Interviewer: An arginine stands out on the largely hydrophobic, helical site of our target, a DUF5405 domain-containing protein from Enterobacteriaceae.

The target reads: MSYLIANNYRIDLAPEDAGSAEYSLYRRSYSNSEHSFSLAALYEDKALLVRDIISDEIFRQVLTRGVNSLSEICTITDDIVTECIDVFSALEGVKSKSCR

The starting minibinder reads: PKEAVEALISTIELILAIFAYFPKAASDDDDDDDPSFTASFFVEDDDDGWEVSVEIEVPREIRDPVERIVKKVAELFEELFGIKVRVKVNAID

This is the structural model for those sequences.
Amino acid sequence: MSYLIANNYRIDLAPEDAGSAEYSLYRRSYSNSEHSFSLAALYEDKALLVRDIISDEIFRQVLTRGVNSLSEICTITDDIVTECIDVFSALEGVKSKSCR
Amino acid sequence: PKEAVEALISTIELILAIFAYFPKAASDDDDDDDPSFTASFFVEDDDDGWEVSVEIEVPREIRDPVERIVKKVAELFEELFGIKVRVKVNAID
């Protein structure tokens, strides 16, 4: 099951051998985003995960696409927010078994 | 919810830092000192839940985009974590 944000980030539930982590964040490389996702971080708390996605995607767009207007940054943020809400709504459905 | 409040504050601070770093934006100024963005966060533990008040002062030319971004981030955290966020963005001339 694939939960993509900005086509550059994938969120999975963390594996059981990841300690107390609940989420895995996979992301595409900035310089080689062809098809590879690699594990970027493990998170216990989705708030920190959301924070990192927002900041990383804005930074990525500035560096890789030459985004240089505040209007474009606003659009990027709007899209991320909409997708985060959808993704975490779906992930909470998967975790409905009281495994918190 | 404390972690959500901390993440909200960090996200807003990172976004403001990006705007300050963005030299092609309206903040590219060659005065003797570039005015820094200011952000104040007030957190209140209320019977109905946590409330965060965000007050930001930025140059007028970027006030509207900053307000839009911060309110959108606040909307996300309200939706995901159930905290209440009030946003006030003031322009400095």
């Amino acid at each position: 099951m694939s939960y993509l944000i900005a086509n550059n980030y994938r969120i999975d539930l963390a594996p059981e051998d990841a300690g107390s982590a609940e989420y895995s964040l996979y992301r595409r490389s900035y310089s080689n985003s062809e098809h590879s996702f690699s594990l970027a971080a493990l998170y216990e708390d989705k708030a920190l995960l959301v924070r990192d996605i927002i900041s990383d995607e804005i930074f990525r767009q500035v560096l890789t696409r030459g985004v240089n207007s505040l209007s474009e940054i606003c659009t990027i943020t709007d899209d991320i927010v909409t997708e985060c809400i959808d993704v975490f709504s779906a992930l909470e459905g998967v975790k409905s078994k009281s495994c918190r | 919810p404390k972690e959500a409040v901390e993440a909200l504050i960090s996200t807003i601070e990172l976004i403001l830092a990006i705007f300050a770093y963005f030299p092609k934006a309206a903040s590219d100024d060659d005065d003797d000192d570039d005015p820094s963005f200011t952000a104040s966060f007030f957190v209140e533990d209320d019977d109905d839940g946590w409330e965060v008040s965000v007050e930001i002062e930025v140059p007028r030319e970027i006030r509207d985009p900053v307000e839009r971004i911060v309110k959108k981030v606040a909307e996300l955290f309200e939706e995901l974590f159930g905290i209440k966020v009030r946003v006030k963005v003031n322009a400095i001339d």

What kind of evidence do we have?

Designer: Every structure and outcome here is computed, and none is measured. Each design is compared with the reference, the best so far.

Interviewer: Do Phe22Ala and Lys24Ser, in binder helix 1, compromise recognition?

Designer: No, predicted recognition is essentially unaffected. Phe22 covers target Val62 and the stretch from Val67 to Ile73, while alanine makes no lasting contact, nor does either residue at 24. The contacts don't explain this tolerance. The reference stays.

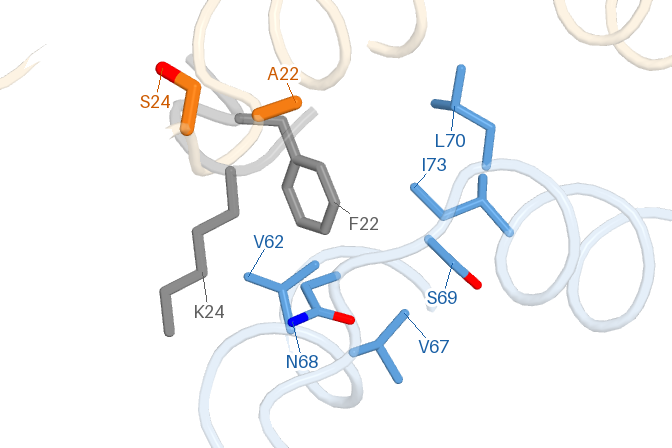
Phe22Ala and Lys24Ser by target Val62, Leu70 and Ile73, with old side chains gray, new ones orange and target residues blue. Dashes in these pictures mark polar contacts in a single prediction; the text goes by what most predictions agree on, which may be fewer bonds.

Interviewer: What is the expected affinity change for Phe22Trp with helix 2's Lys72Gln?

Designer: A predicted decrease. Tryptophan loses target Val62, and neutral glutamine only grazes target Asp78 and Val81, where lysine rests. Losing positive charge beside an aspartate may hurt.

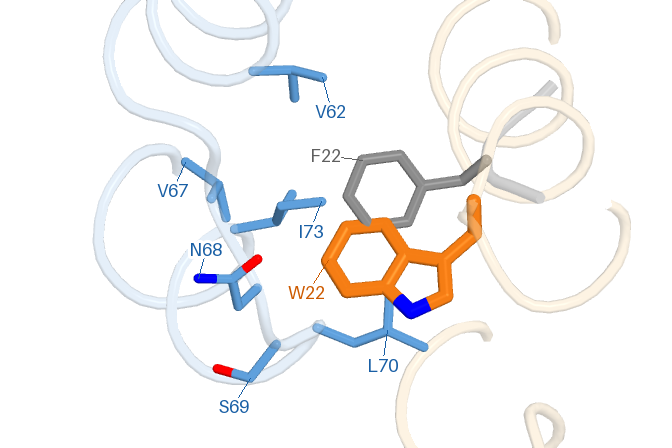
Phe22Trp near target Val62, Leu70 and Ile73.

Interviewer: Should I expect Phe19Met and Phe22Ile, in helix 1, to boost binding?

Designer: Yes, a boost is predicted, making this the reference. Met19 keeps target Leu70 but loses Ile73, and Ile22 touches target Val62, Asn68 and Ile73. Contacts shrink, so perhaps the slimmer pair simply fits better than two rings.

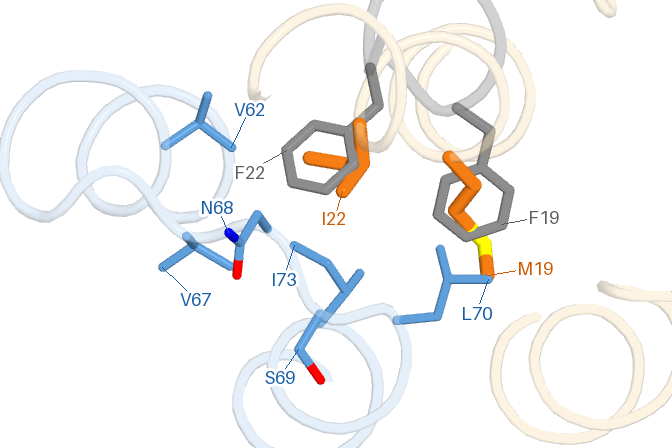
Phe22Ile and Phe19Met near target Val62, Leu70 and Ile73.

Interviewer: Is Glu3His in helix 1, with Ile69Tyr, Glu79Leu and Leu80Val in helix 2, a downgrade?

Designer: Yes, a predicted downgrade. His3 replaces a like-charge encounter with a hydrogen bond to target Asp45, Leu79 keeps target Ile85, and Val80 adds neighbors. But Tyr69 loses target Ile73 and Cys74, which may outweigh those gains.

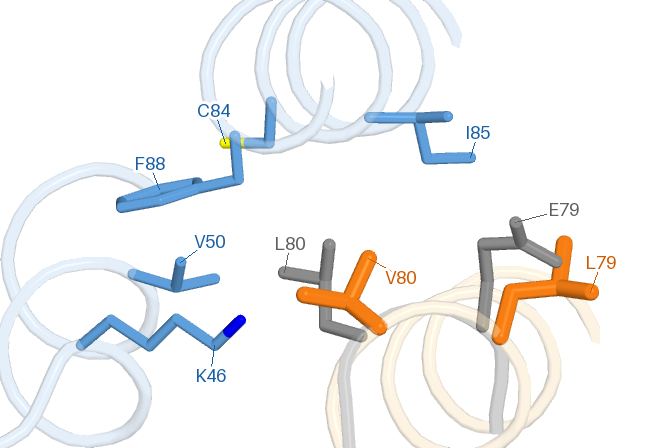
Leu80Val and Glu79Leu near target Lys46, Ile85 and Phe88.

Interviewer: Do Ala4Val and Ala7Val, early in helix 1, compromise recognition?

Designer: No, modelled recognition holds, and so does the reference. Val7 adds target Leu48 to Ala47 and Arg51, while Val4 makes no stable contact. Slightly more bulk seems tolerated.

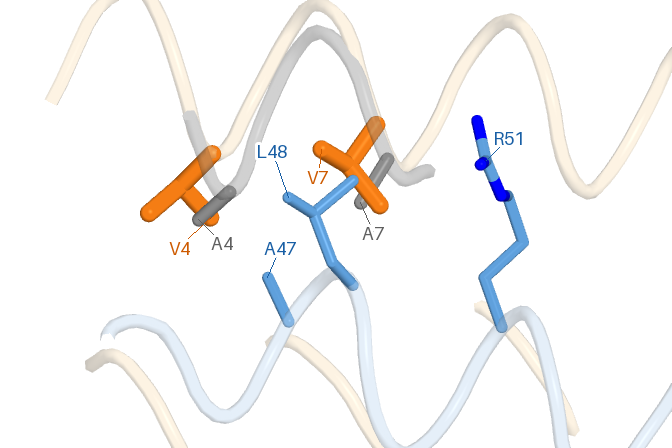
Ala7Val and Ala4Val near target Ala47, Leu48 and Arg51.

Interviewer: What affinity change is expected from Glu3Ile and Ala25Arg in helix 1, plus Pro65Asp and Ile69Val in helix 2?

Designer: A predicted increase, and all four carry forward. Ile3 removes the negative charge beside target Asp45 and adds Leu48. Unlike alanine, Arg25 reaches a target loop, hydrogen-bonding to Asn68 and the Val67 backbone. Asp65 adds target Cys74, and Val69 preserves isoleucine's contacts. No swap earns sole credit.

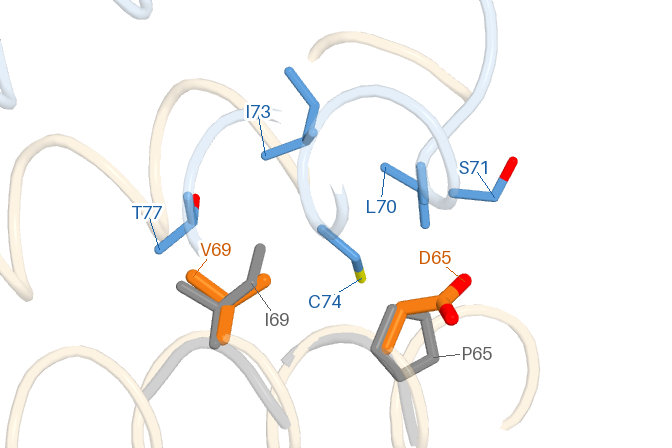
Ile69Val and Pro65Asp near target Leu70, Ile73, Cys74 and Thr77.

Interviewer: Should I expect a boost from helix 1's Ile18Leu with helix 2's Leu76Val?

Designer: No, expect little change, so neither is kept. Leu18 extends from target Ile58 to Val62, while the shorter Val76 loses target Val50 and Cys84. The effects may cancel.

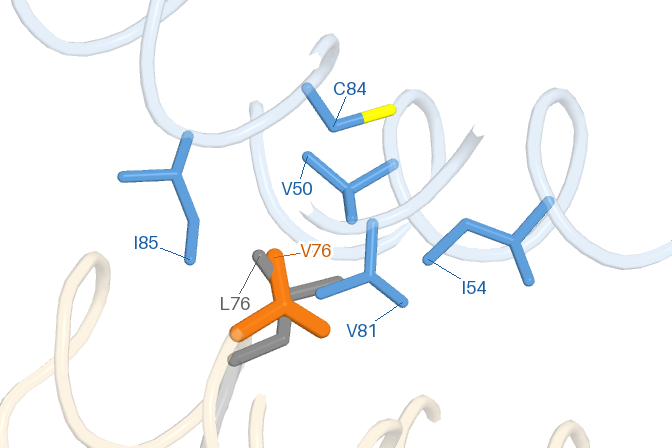
Leu76Val near target Val50, Val81, Cys84 and Ile85.

Interviewer: Is Ile18Leu with Lys72Arg a downgrade?

Designer: No, a predicted upgrade and our new reference. Leu18 now spans target Ile58, Phe59, Val62 and Leu63, and binder Tyr21 joins it on the last two. Arg72 gains a salt bridge to target Asp78, which binder Arg68 relinquishes, and a hydrogen bond to target Thr82. Both swaps plausibly help.

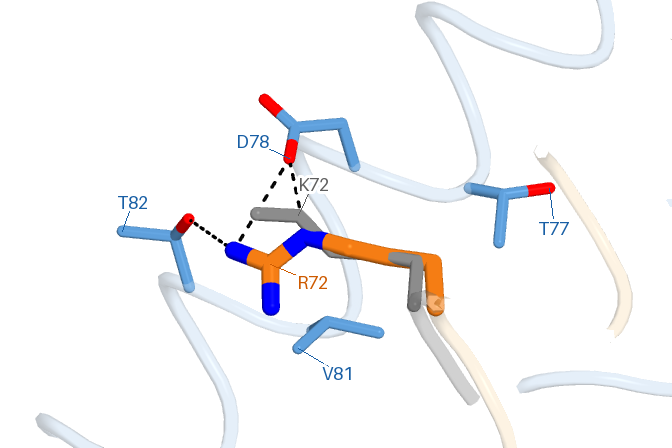
Lys72Arg near target Asp78, Val81 and Thr82.

Interviewer: Do Pro23Ala and Ala26Glu, late in helix 1, compromise recognition?

Designer: Yes, in the prediction they do. Both positions go from no sustained contact to brushing target Leu70. Meanwhile, binder Leu18 loses target Leu63, and Tyr21 loses that whole patch, suggesting a shifted helix.

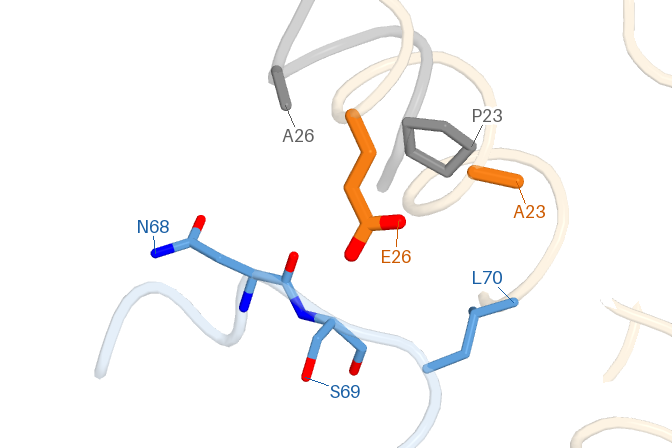
Ala26Glu and Pro23Ala near target Asn68, Ser69 and Leu70.

Interviewer: What is the expected affinity change for Pro23Ala with Asp46Arg, in a binder loop?

Designer: A predicted decrease. Position 46 stays off the interface, yet Leu18 and Tyr21 again shed contacts. The rigid proline may help position them, though its swap never appears alone.

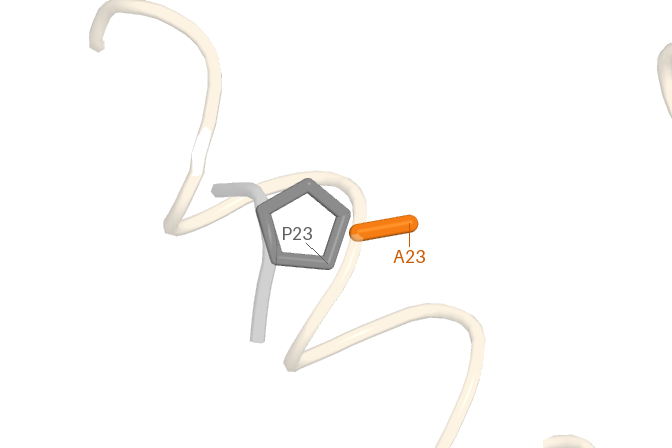
Pro23Ala, with no target residue close enough to draw.

Interviewer: Should I expect Arg25Leu, with helix 2's Arg68Lys, Leu76Gln and Glu79Ile, to boost binding?

Designer: No, expect a steep decline, with no reliable bound arrangement to inspect. Leucine cannot make Arg25's side-chain hydrogen bonds, and polar glutamine seems ill suited to Leu76's hydrophobic seat among target Val50, Val81, Cys84 and Ile85.

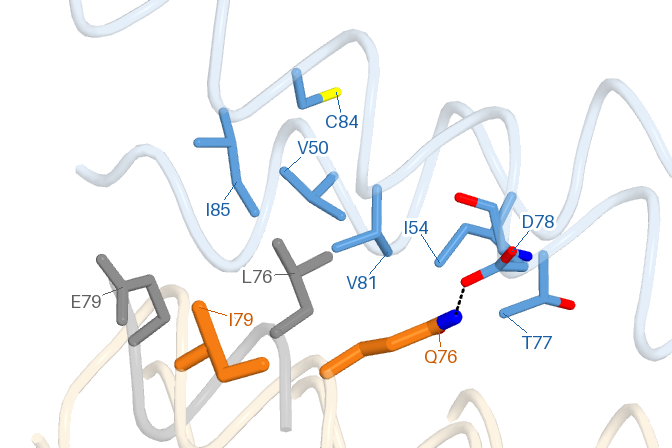
Leu76Gln and Glu79Ile near target Val50, Val81, Cys84 and Ile85.

Interviewer: Is Ala7Gly, Ser10Asn and Ile15Phe in helix 1, with Phe81Leu in helix 2, a downgrade?

Designer: Yes, a large predicted one. Gly7 gives up packing against target Ala47 and Arg51 and may weaken its helix. Asn10, like serine, only skims Arg51. Phe15 trades target Ile58 for Ile73, and Leu81 loses target Val50. The blame can't be divided.

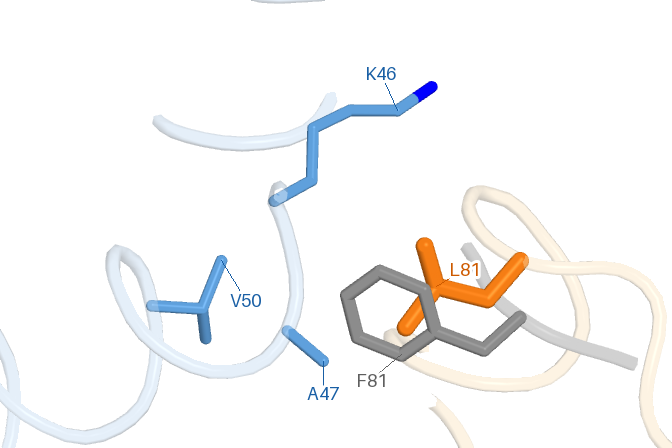
Phe81Leu near target Lys46, Ala47 and Val50.

Interviewer: Do Ile3Leu, Ser10Tyr and Tyr21Met, with helix 2's Val73Tyr, compromise recognition?

Designer: Yes, modelled recognition suffers. Tyr10 leans on target Arg51, and Tyr73 gains packing and a hydrogen bond to target Thr77. However, Leu3 loses target Leu48, Met21 leaves the interface, and binder Leu18 loses most of its patch. Perhaps the added bulk displaces helix 1.

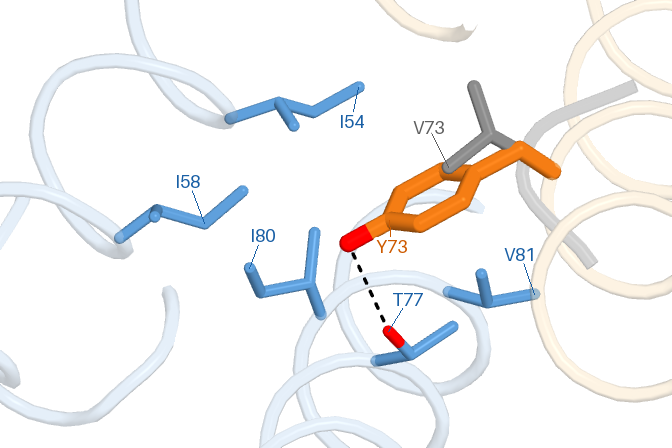
Val73Tyr near target Ile54, Thr77 and Val81.

Interviewer: What affinity change is expected from Ile62Val and Val69Pro, in helix 2?

Designer: A predicted decrease. Binder position 62 keeps target Leu70, but Pro69 loses target Ile73. Proline lacks a backbone amide hydrogen and may distort the helix.

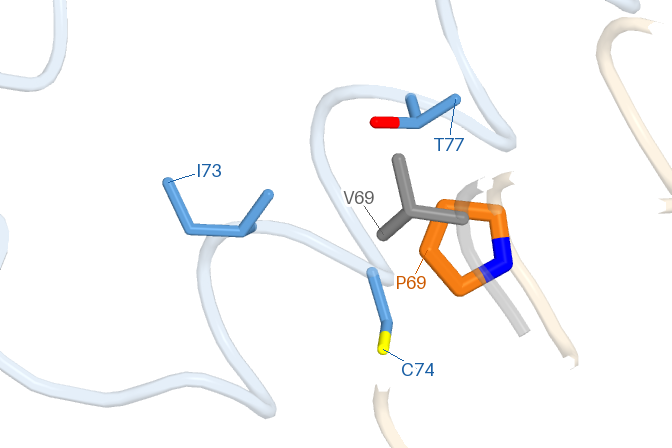
Val69Pro near target Ile73, Cys74 and Thr77.

Interviewer: Should I expect Ala4Trp and Ala7Trp to boost binding?

Designer: No, expect a sharp decline. Trp4 hydrogen-bonds to target Asp45, and Trp7 covers Asp45, Ala47 and Leu48, but binder Ile3 loses its contacts. Where valines are tolerated, two tryptophans probably crowd the interface.

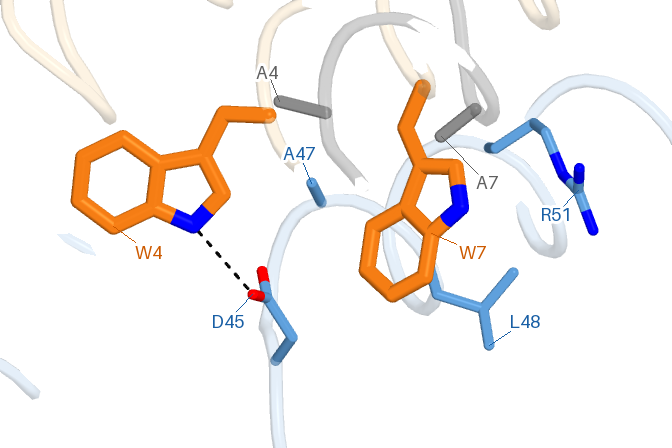
Ala7Trp and Ala4Trp near target Asp45, Ala47, Leu48 and Arg51.

Interviewer: Is Leu18Asp and Arg25Lys, with helix 2's Arg68Pro and Phe77Tyr, a downgrade?

Designer: Yes, a predicted downgrade. Lys25 retains the hydrogen bonds, and Tyr77 adds one to target Arg51's backbone. But Asp18 brings charge to a hydrophobic patch and loses target Val62 and Leu63, while Pro68 hardly reaches target Cys74. Those two are the likelier causes.

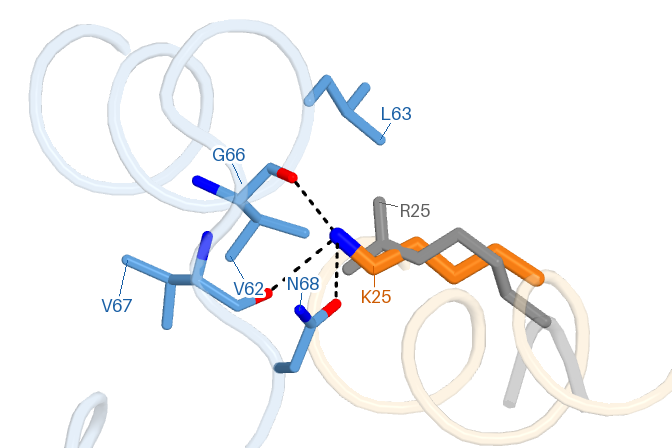
Arg25Lys near target Val62, Val67 and Asn68.

Interviewer: Do Leu14Met and Leu18Ile, with Arg72Tyr and Glu79Val, compromise recognition?

Designer: Yes, predicted recognition is compromised. Met14 adds target Ile54, and Val79 keeps target Ile85. But Ile18 retreats to target Ile58 alone, and uncharged Tyr72 forfeits the salt bridge and hydrogen bond, probably the costlier changes.

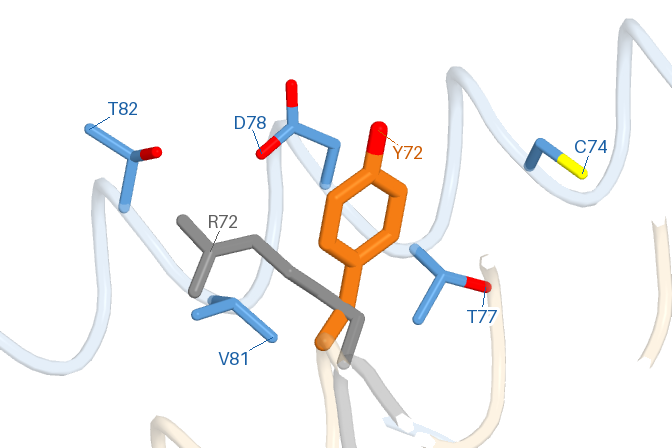
Arg72Tyr near target Cys74, Thr77, Asp78 and Thr82.

Interviewer: Which design is best overall?

Designer: The one combining Glu3Ile, Ile18Leu, Phe19Met, Phe22Ile, Ala25Arg, Pro65Asp, Ile69Val and Lys72Arg. It is predicted to bind far better than the start, with a confidently modelled interface.

Its sequence is: PKIAVEALISTIELILALMAYIPKRASDDDDDDDPSFTASFFVEDDDDGWEVSVEIEVPREIRDDVERVVKRVAELFEELFGIKVRVKVNAID

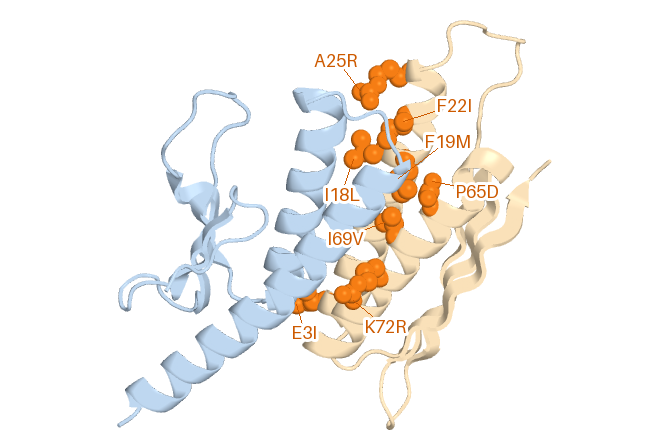
The final complex, with the target pale blue, the binder pale orange and changed side chains as orange spheres.

Interviewer: What does this target want from a binder?

Designer: The predictions favor two helices laying hydrophobic side chains along the site, although every lesson comes from combined swaps. On binder helix 1, that means Leu18 and Tyr21 against target Val62 and Leu63, with moderately sized Met19 and Ile22 against target Leu70 and Ile73. On helix 2, it means a compact Val69 by target Ile73, and Leu76 and Phe81 around target Val50.

They also favor a long hydrogen-bond donor at binder position 25 for the target loop, arginine at 72 for target Asp78, and a hydrophobic residue at 3 instead of an acid facing target Asp45. They suggest keeping binder Pro23 and avoiding paired bulky rings at 4 and 7, charge at 18, a polar residue at 76 and new prolines in helix 2.